The target, a bacterial nucleotidyltransferase family protein: MTGGEKKDFADFIAALNAQGVEYVIVGGYAVVFHGHVRFTKDIDILVRPTPRNAKRLMSALKGFGFGGLGLKESDVRPGNIIQLGRPPNRIDLLMSIDGVDADAAWDERVMGSFLGQTAGFLSKERLIENKKATGRTQDRADAEALERE

The starting binder, a 124-residue nanobody: QVQLVESGGGLVQPGGSLRLSCAASGFTLDDAVLAWFRQAPGKEREGVSWLIVIYELTTYVDSVKDRFTISRHNANNTVYLQMNMLKPEDTAIYYCAASTKPPKNLRSEDGYYWGQGTQVTVSS

Computed backbone of the complex, before any changes:
Amino acid sequence: MTGGEKKDFADFIAALNAQGVEYVIVGGYAVVFHGHVRFTKDIDILVRPTPRNAKRLMSALKGFGFGGLGLKESDVRPGNIIQLGRPPNRIDLLMSIDGVDADAAWDERVMGSFLGQTAGFLSKERLIENKKATGRTQDRADAEALERE
Amino acid sequence: QVQLVESGGGLVQPGGSLRLSCAASGFTLDDAVLAWFRQAPGKEREGVSWLIVIYELTTYVDSVKDRFTISRHNANNTVYLQMNMLKPEDTAIYYCAASTKPPKNLRSEDGYYWGQGTQVTVSS
């Protein structure tokens, strides 16, 4: 992650916070947050797919400079994914994750910081459930590492 | 060589606040994991808070979340632990710890350098 990419991602998280977007950091950075340090590059964010939150997300995207991308409130729906940035370092906005209810993920989130910004992370218990439900080789390794802690 | 020196401990009433400081020297912070551990009387030392510098990511043990904040000041190589809403069960010797490479398991004591510790006592 370059210094420019780090700042852009930090500014994006700040934009989500400023608009009150209800989101939870999931995936590899949540694994690191819970104590299992491994390489990860994409930032995975679960966004609650409610009409109110869709409006907040669109406001955050517009304020960050993504207003011209043609994204609409209707893109914030269960099962959808919005990908921002370019490989190898991108942000995935997920509207659902395997094995975990989005409301439970939000309600049980654990607060920390990421890239100097306050952020909520998927709870350890829900992250283990998510990894087991997804079930790929890395996901099983992550679940095992998290359970030993 | 790597040295970590804690300060800021003391006696405080329940509900009070303290800020612990840790002066670090002898290593580059860029890829470090900075941490606070504590050892209560008669208990094993346990992790409290971690800062993974490269990600600017902080994490905490459940018992202190929303009350404790780890931070650093890069210009003077100082690590801080801000402790708010202190409870009697927070009474312990607090140790600053640092790893010059991220350990695979943050909560394991393996791979850390240690300070001498500073006493925090939460009592009426």
């Amino acid at each position: 992650m370059t210094g420019g990419e780090k700042k852009d991602f930090a500014d994006f998280i700040a934009a989500l916070n400023a608009q009150g977007v209800e989101y939870v950091i999931v995936g590899g950075y949540a694994v690191v947050f819970h104590g299992h340090v491994r390489f990860t590059k994409d930032i995975d964010i679960l966004v609650r797919p409610t009409p109110r939150n869709a409006k907040r997300l669109m406001s955050a995207l517009k304020g960050f400079g993504f207003g011209g991308l043609g994204l609409k409130e209707s893109d914030v729906r269960p099962g959808n994914i919005i990908q921002l940035g370019r490989p190898p370092n991108r942000i995935d906005l997920l509207m659902s994750i395997d094995g975990v209810d989005a409301d439970a993920a939000w309600d049980e989130r654990v607060m920390g910081s990421f890239l100097g910004q306050t952020a909520g992370f998927l709870s350890k218990e829900r992250l283990i459930e998510n990894k087991k439900a997804t079930g790929r080789t890395q996901d099983r390794a992550d679940a095992e590492a998290l359970e030993r802690e | 060589q790597v040295q970590l020196v804690e300060s800021g401990g003391g006696l405080v009433q329940p509900g009070g606040s303290l800020r612990l400081s840790c002066a670090a020297s002898g290593f580059t912070l860029d890829d470090a994991v900075l941490a606070w551990f504590r050892q209560a009387p008669g208990k094993e030392r346990e992790g409290v808070s971690w800062l993974i510098v490269i990600y600017e990511l902080t994490t905490y043990v459940d018992s202190v979340k929303d009350r404790f904040t780890i931070s650093r000041h890069n210009a003077n190589n100082t690590v801080y632990l801000q402790m708010n809403m202190l409870k009697p069960e927070d009474t312990a010797i607090y140790y600053c710890a640092a790893s010059t490479k991220p350990p695979k398991n943050l909560r394991s004591e393996d791979g850390y350098y240690w300070g001498q510790g500073t006493q925090v006592t939460v009592s009426s």

The site combined helical residues of the target (Lys6, Tyr29, Val32, Phe33), a strand around Ser113 and Phe114, and loop residues including Gly35 to Thr40, Leu115 and Glu149. The nanobody met it with its CDR2 and CDR3 loops. Numbering is sequential along each chain, not by an antibody scheme.

All structures and binding effects here were computed, and none was tested experimentally. Each candidate added binder mutations to the best design so far, called the parent sequence.

## Candidate 1: Val53Ala

Val53, in CDR2, only grazed the target's Lys6. The predicted verdict on Val53Ala was a loss, and the parent sequence stayed. Alanine still grazed Lys6, and CDR3 picked up contacts with the target's His36 and Val37, so the contacts did not explain the decline.

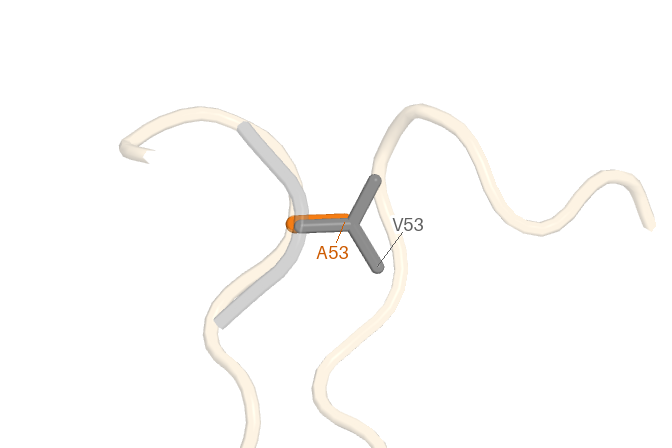
Val53Ala, with the old side chain gray and the new one orange; target residues, blue in these close-ups, are too distant to appear here. In every panel, a dashed line is a polar contact in that particular model; the text goes by what most predictions agree on, which may be fewer bonds.

## Candidate 2: Leu57Phe

Leu57, in CDR2, rested against the target's Phe33, Phe114 and Phe121. The Leu57Phe variant was predicted to lose much of its affinity and was dropped. It could not be placed reliably on the target, perhaps because a rigid ring was too bulky for this hydrophobic patch.

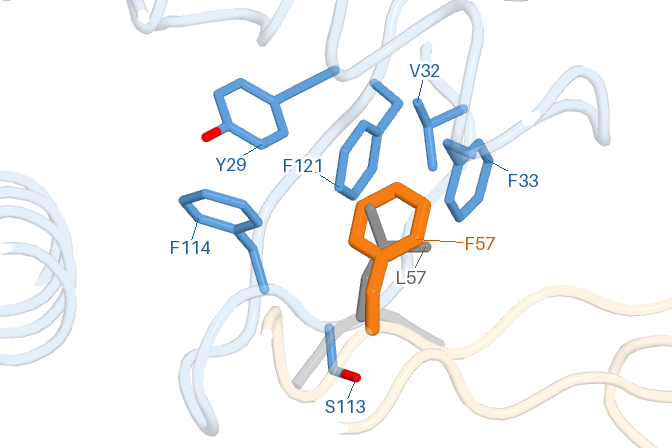
Leu57Phe with the target's Phe33, Phe114 and Phe121.

## Candidate 3: Arg107Leu

Arg107, in CDR3, lightly brushed the target's His34 and Glu149. After Arg107Leu, the binder was expected to hold on far more loosely than the parent sequence, which was kept. No credible binding arrangement emerged, an effect those faint contacts did not account for.

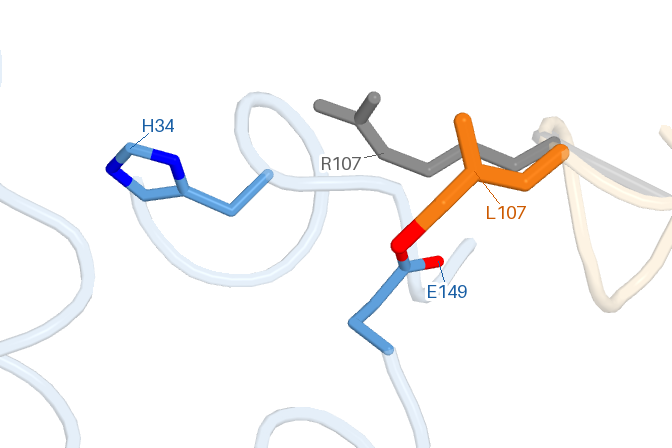
Arg107Leu beside the target's His34 and Glu149.

## Candidate 4: Thr59Lys/Pro103Tyr

Thr59, in CDR2, lay against the target's Phe33 and hydrogen-bonded to its backbone, while Pro103, in CDR3, skimmed the target's Val37. Carrying Thr59Lys/Pro103Tyr, the modeled complex appeared much less stable, and the pair was discarded. Its geometry was uncertain. Either the long lysine or the loss of proline's rigidity could have been responsible.

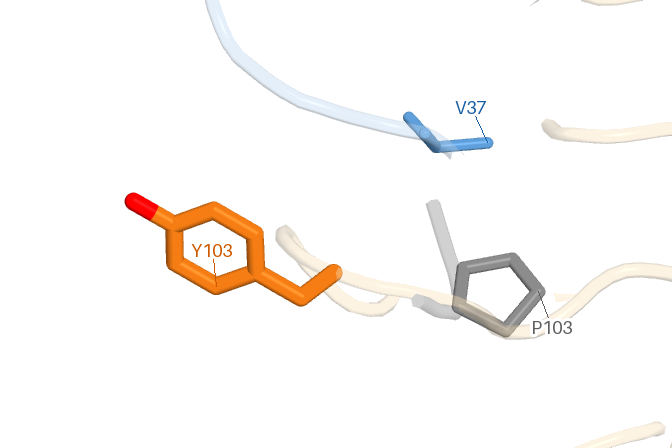
Pro103Tyr overlaid on the parent's pose, near the target's Val37.

## Candidate 5: Thr58Asn/Arg107Ser

Thr58 ran alongside the target's Ser113, bonding backbone to backbone and through its side chain. Arg107 sat at the fringe, by the target's His34 and Glu149. The computed outcome of Thr58Asn/Arg107Ser was strong destabilization, with no dependable pose, so neither was kept. Threonine favors extended backbones more than asparagine does, which may have mattered, though the two mutations were not separated.

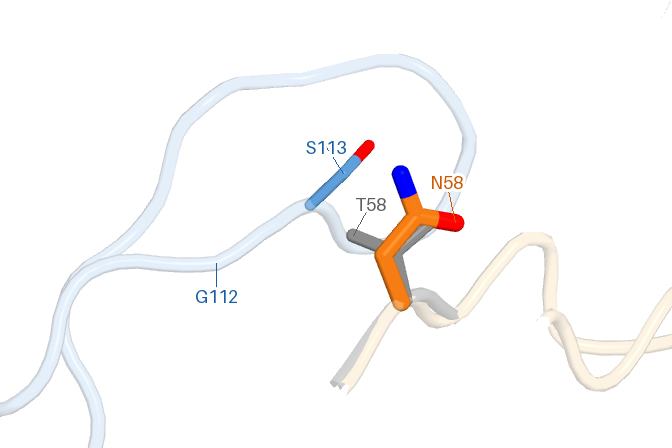
Thr58Asn next to the target's Gly112 and Ser113.

## Candidate 6: Ile54Leu/Tyr55Ser

In CDR2, Ile54 hardly reached the target's Lys6, whereas Tyr55 leaned on the target's Tyr29 and Val32 and shared a backbone hydrogen bond with Leu115. Ile54Leu/Tyr55Ser was predicted to be a large loss and was set aside. Its placement was unresolved. Removing tyrosine's broad packing surface was a plausible cause, but Leu54 may have contributed.

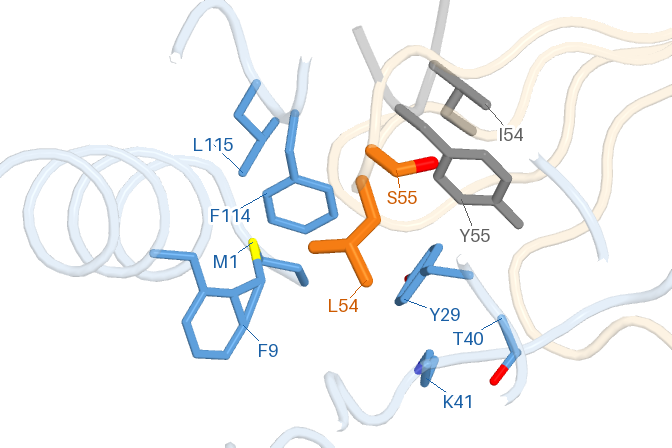
Ile54Leu/Tyr55Ser with the target's Met1, Tyr29, Thr40 and Leu115.

## Candidate 7: Arg107Phe

Here Arg107, with its faint contacts to the target's His34 and Glu149, became phenylalanine. The variant was predicted to keep about the same affinity, and the parent sequence remained. The ring settled against the target's His34, Gly35 and Glu149, and the binder's Pro102 met Val37. A positive charge thus seemed dispensable, and a flat ring may have suited this edge better than leucine.

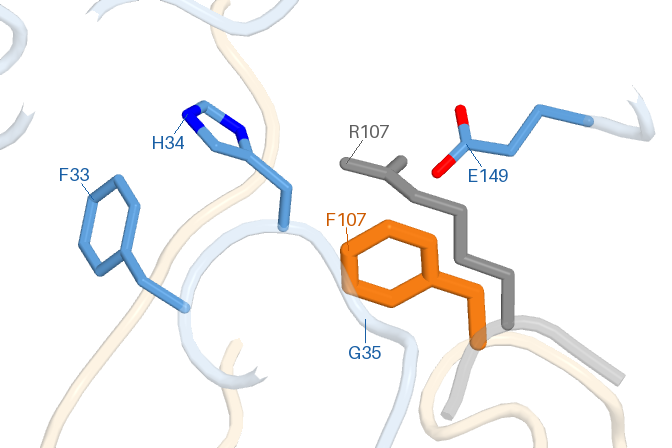
Arg107Phe with the target's His34, Gly35 and Glu149.

## Candidate 8: Glu56Arg/Thr59Glu

Glu56, in CDR2, formed a salt bridge with the target's Lys6 and hydrogen bonds to the backbone of Leu115 and Gly116. Thr59 contacted the target's Phe33. After Glu56Arg/Thr59Glu, the binder's predicted grip was far looser, and the candidate was rejected. No trustworthy pose was found. Arginine might have repelled Lys6, and glutamate might have fitted poorly beside an aromatic ring.

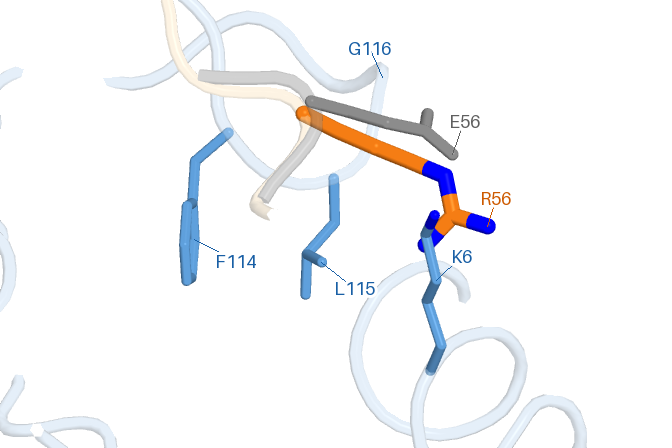
Glu56Arg overlaid on the parent's pose, by the target's Lys6, Leu115 and Gly116.

## Candidate 9: Val53Gly/Leu57Gln

Val53 lay just within reach of the target's Lys6, and Leu57 sat among three target phenylalanines. Carrying Val53Gly/Leu57Gln, the complex appeared far less stable in the model, and the parent sequence stood. The binder had no well-defined position. Glycine could have loosened CDR2, while glutamine put a polar amide into greasy surroundings.

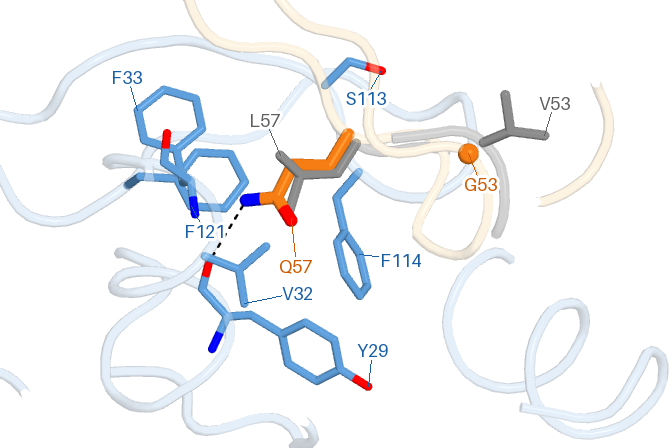
Val53Gly/Leu57Gln with the target's Phe33, Phe114 and Phe121.

## Candidate 10: Pro103Ile

Pro103 made only glancing contact with the target's Val37. The predicted outcome of Pro103Ile was a greatly destabilized complex with no reliable pose, and it was not retained. Since proline touched so little, its value probably lay in constraining the CDR3 backbone.

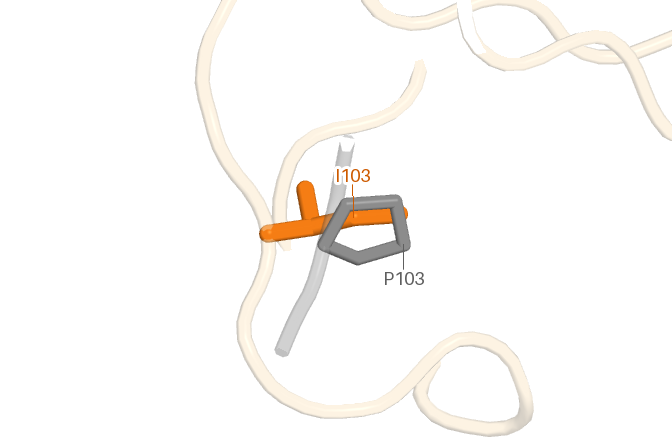
Pro103Ile, with no target residue close enough to be drawn.

## Candidate 11: Tyr55Trp/Thr59Met

Tyr55 pressed against the target's Tyr29 and Val32, and Thr59 against Phe33. For Tyr55Trp/Thr59Met, the computed verdict was a heavy loss, and the pair went no further. The docking was ambiguous. Both replacements were larger, and methionine lacked threonine's hydroxyl, so crowding or a missing hydrogen bond may have been involved.

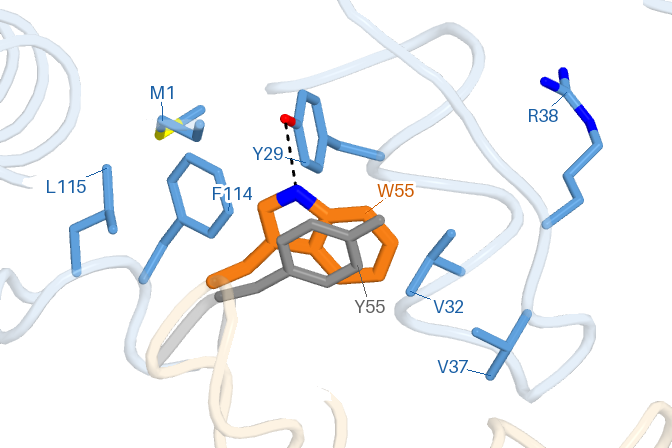
Tyr55Trp with the target's Tyr29, Val32 and Leu115.

## Candidate 12: Ile52Val/Pro102Leu

Ile52, in CDR2, brushed the target's Val32 and Val37, and Pro102, in CDR3, also brushed Val37. The Ile52Val/Pro102Leu variant was predicted to gain affinity and became the parent sequence.

Leu102 now nestled against the target's Val37, while Val52 only grazed Val32. The binder's Leu57 also reached Val32, and Glu56 and Thr58 added hydrogen bonds with the target's Gly116 and Ser113. Better hydrophobic cover and a resettled CDR2 may both have helped, but neither mutation was tested alone.

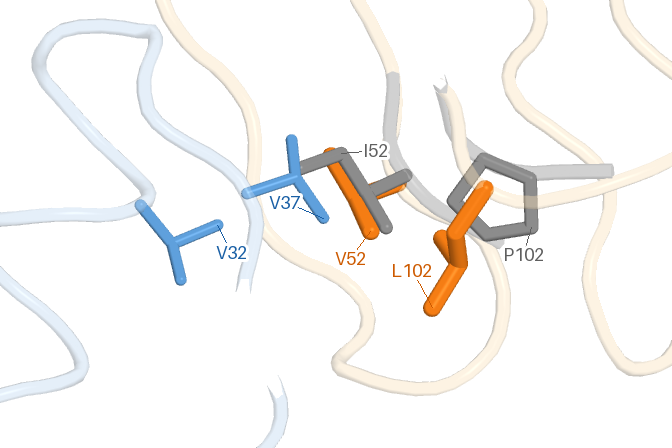
Ile52Val/Pro102Leu with the target's Val32 and Val37.

## Candidate 13: Tyr55Trp/Thr59Tyr

In the new parent sequence, Tyr55 still faced the target's Tyr29 and Val32, and Thr59 faced Phe33. After Tyr55Trp/Thr59Tyr, the binder was expected to hold on much more weakly, and both mutations were dropped. No convincing pose emerged. Two enlarged side chains may have crowded CDR2 off the surface.

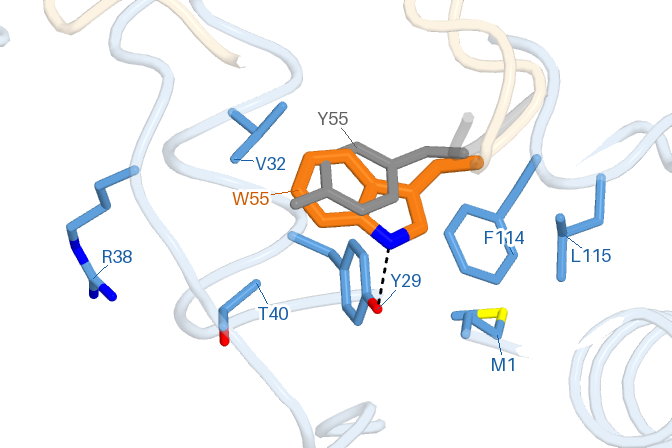
Tyr55Trp near the target's Tyr29, Val32, Thr40 and Leu115.

## Candidate 14: Pro103Phe

Pro103, now following Leu102, remained at the edge of the target's Val37. Carrying Pro103Phe, the modeled complex appeared much less stable and had no settled geometry, so proline stayed. As with isoleucine, extra hydrophobic surface apparently could not replace proline's hold on the loop.

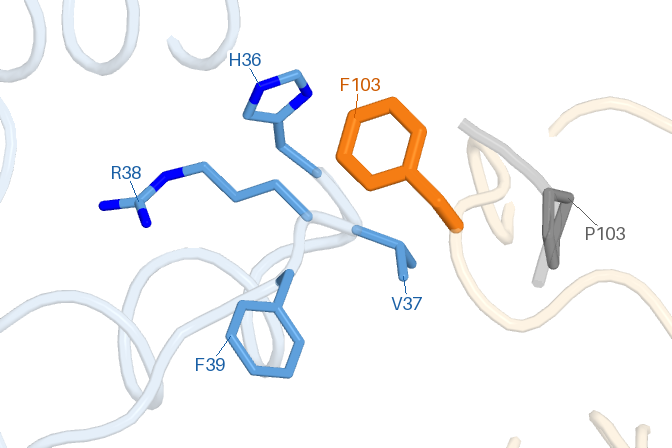
Pro103Phe overlaid on the parent's pose, along the target's His36 to Phe39.

## Candidate 15: Leu57Ile

Leu57 contacted the target's Val32, Phe33, Phe114 and Phe121. The predicted outcome of Leu57Ile was a more stable complex, and it became the parent sequence.

Isoleucine traded the target's Phe121 for Tyr29 and kept the rest. The binder's Val33 (CDR1) and Val52 closed onto the target's Val37, with Val52 also meeting Val32. Glu56 gave up its hydrogen bonds to Gly116 and its packing against Lys6, but kept the salt bridge. Isoleucine is leucine's size but branches nearer the backbone, which probably suited both the patch and the extended chain.

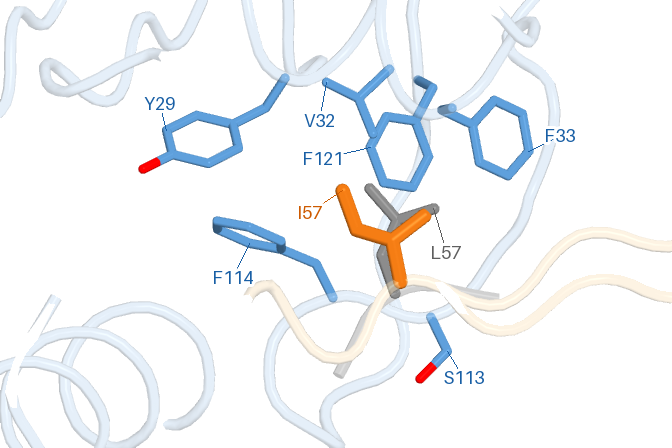
Leu57Ile among the target's Tyr29, Val32, Phe33 and Phe114.

## Candidate 16: Glu56Trp/Pro103Gln

Glu56 paired with the target's Lys6 and Leu115, while Pro103 skimmed the target's His36, Val37 and Arg38. Glu56Trp/Pro103Gln was predicted to be a large loss and was not adopted.

Trp56 kept the Leu115 contacts but could not form the salt bridge. Gln103 lay against Arg38, yet the binder's Leu102 lost its packing with Val37, and Asn105 its contacts with the target's His36 and Glu149. The missing charge and a disturbed CDR3 were both plausible causes.

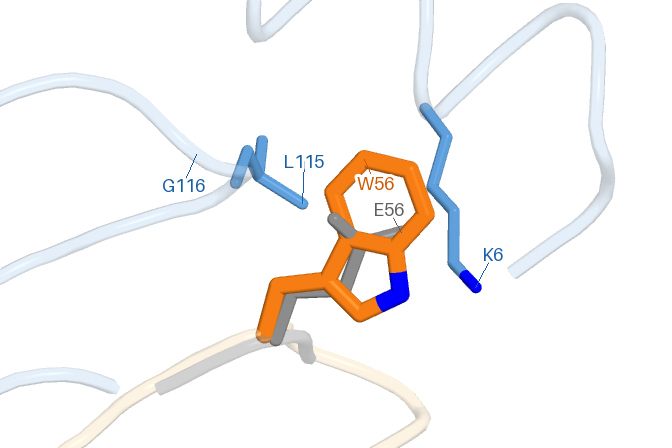
Glu56Trp with the target's Lys6, Leu115 and Gly116.

## Candidate 17: Lys104Met/Asn105Ser

In CDR3, Lys104 shared a backbone hydrogen bond with the target's Val37, and Asn105 bonded to the target's His36 and rested against Glu149. The Lys104Met/Asn105Ser variant was predicted to gain affinity and took over as the parent sequence.

Met104 kept the backbone bond and added packing against Val37, while Ser105 hydrogen-bonded to Glu149. The binder's Pro103 moved against the target's Arg38, though Tyr55 lost a bond to that residue's backbone. An uncharged chain beside valine and a hydroxyl beside glutamate both made chemical sense, so the credit could not be divided.

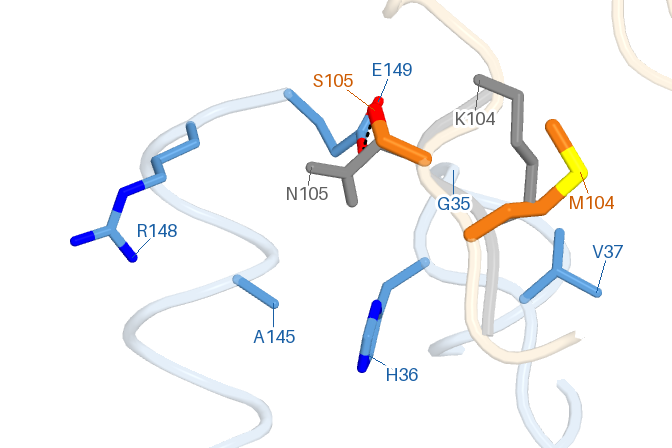
Lys104Met/Asn105Ser with the target's His36, Val37 and Glu149.

## Candidate 18: Ile54Tyr/Arg107Asn

Ile54 grazed the target's Met1, Lys6 and Phe39, and Arg107 grazed Glu149. After Ile54Tyr/Arg107Asn, the binder was predicted to hold on far more loosely, and the parent sequence was kept. Tyr54 packed and hydrogen-bonded with Met1 and Lys6, while Asn107 remained peripheral. These added contacts did not explain the loss.

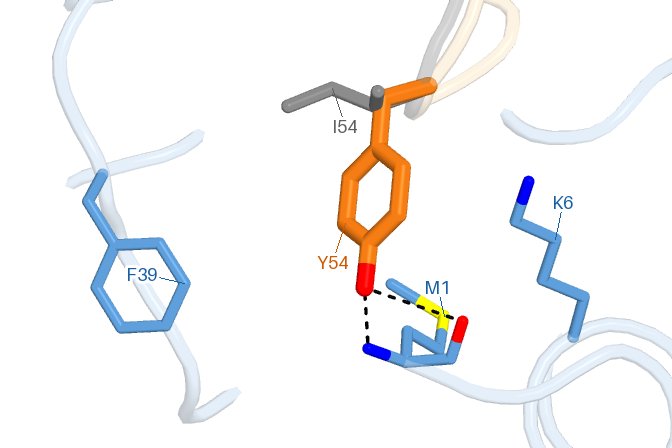
Ile54Tyr with the target's Met1, Lys6 and Phe39.

## What the target wants from a binder

The best design was candidate 17, carrying Ile52Val/Leu57Ile/Pro102Leu/Lys104Met/Asn105Ser. It was predicted to bind far better than the starting nanobody, with a confidently modeled interface.

Its sequence: QVQLVESGGGLVQPGGSLRLSCAASGFTLDDAVLAWFRQAPGKEREGVSWLVVIYEITTYVDSVKDRFTISRHNANNTVYLQMNMLKPEDTAIYYCAASTKLPMSLRSEDGYYWGQGTQVTVSS

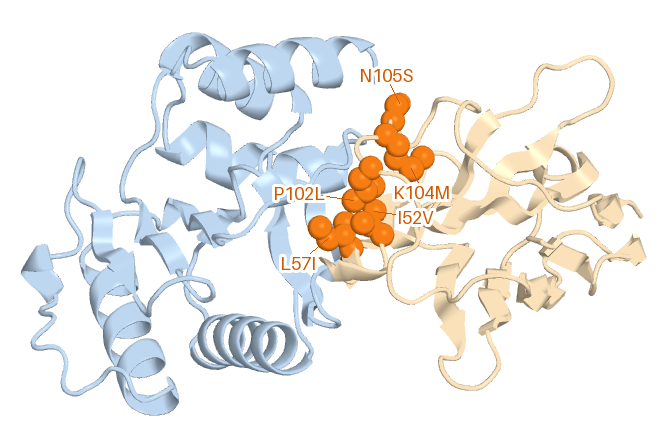
The final complex, with the target pale blue, the binder pale orange and the mutated side chains as orange spheres.

The predictions favored a close-fitting CDR2, anchored by backbone hydrogen bonds from Tyr55 and Glu56 to the target's Leu115, and from Thr58 to Ser113. The preferred side chains were tyrosine at 55 against the target's Tyr29 and Val32, an acid at 56 facing Lys6, isoleucine at 57 in the aromatic patch, and compact threonines at 58 and 59. Only position 57 among these was varied alone.

In CDR3, the predictions favored hydrophobic cover for the target's Val37 from Leu102, Met104 and Leu106, helped by Val33 and Val52 from the other loops. Backbone bonds from Met104 and Leu106 tied the loop to the target's Val37 and Gly35, and a small hydroxyl at 105 met Glu149.

The clearest things to avoid were phenylalanine at 57, alanine at 53, leucine at 107 and replacing Pro103. Every candidate that enlarged residue 59 or removed the acid at 56 also fared poorly, though always with a second mutation. Overall, the models favored modest refinements of fit that preserved the backbone pairing, and even residues that hardly touched the target could matter greatly.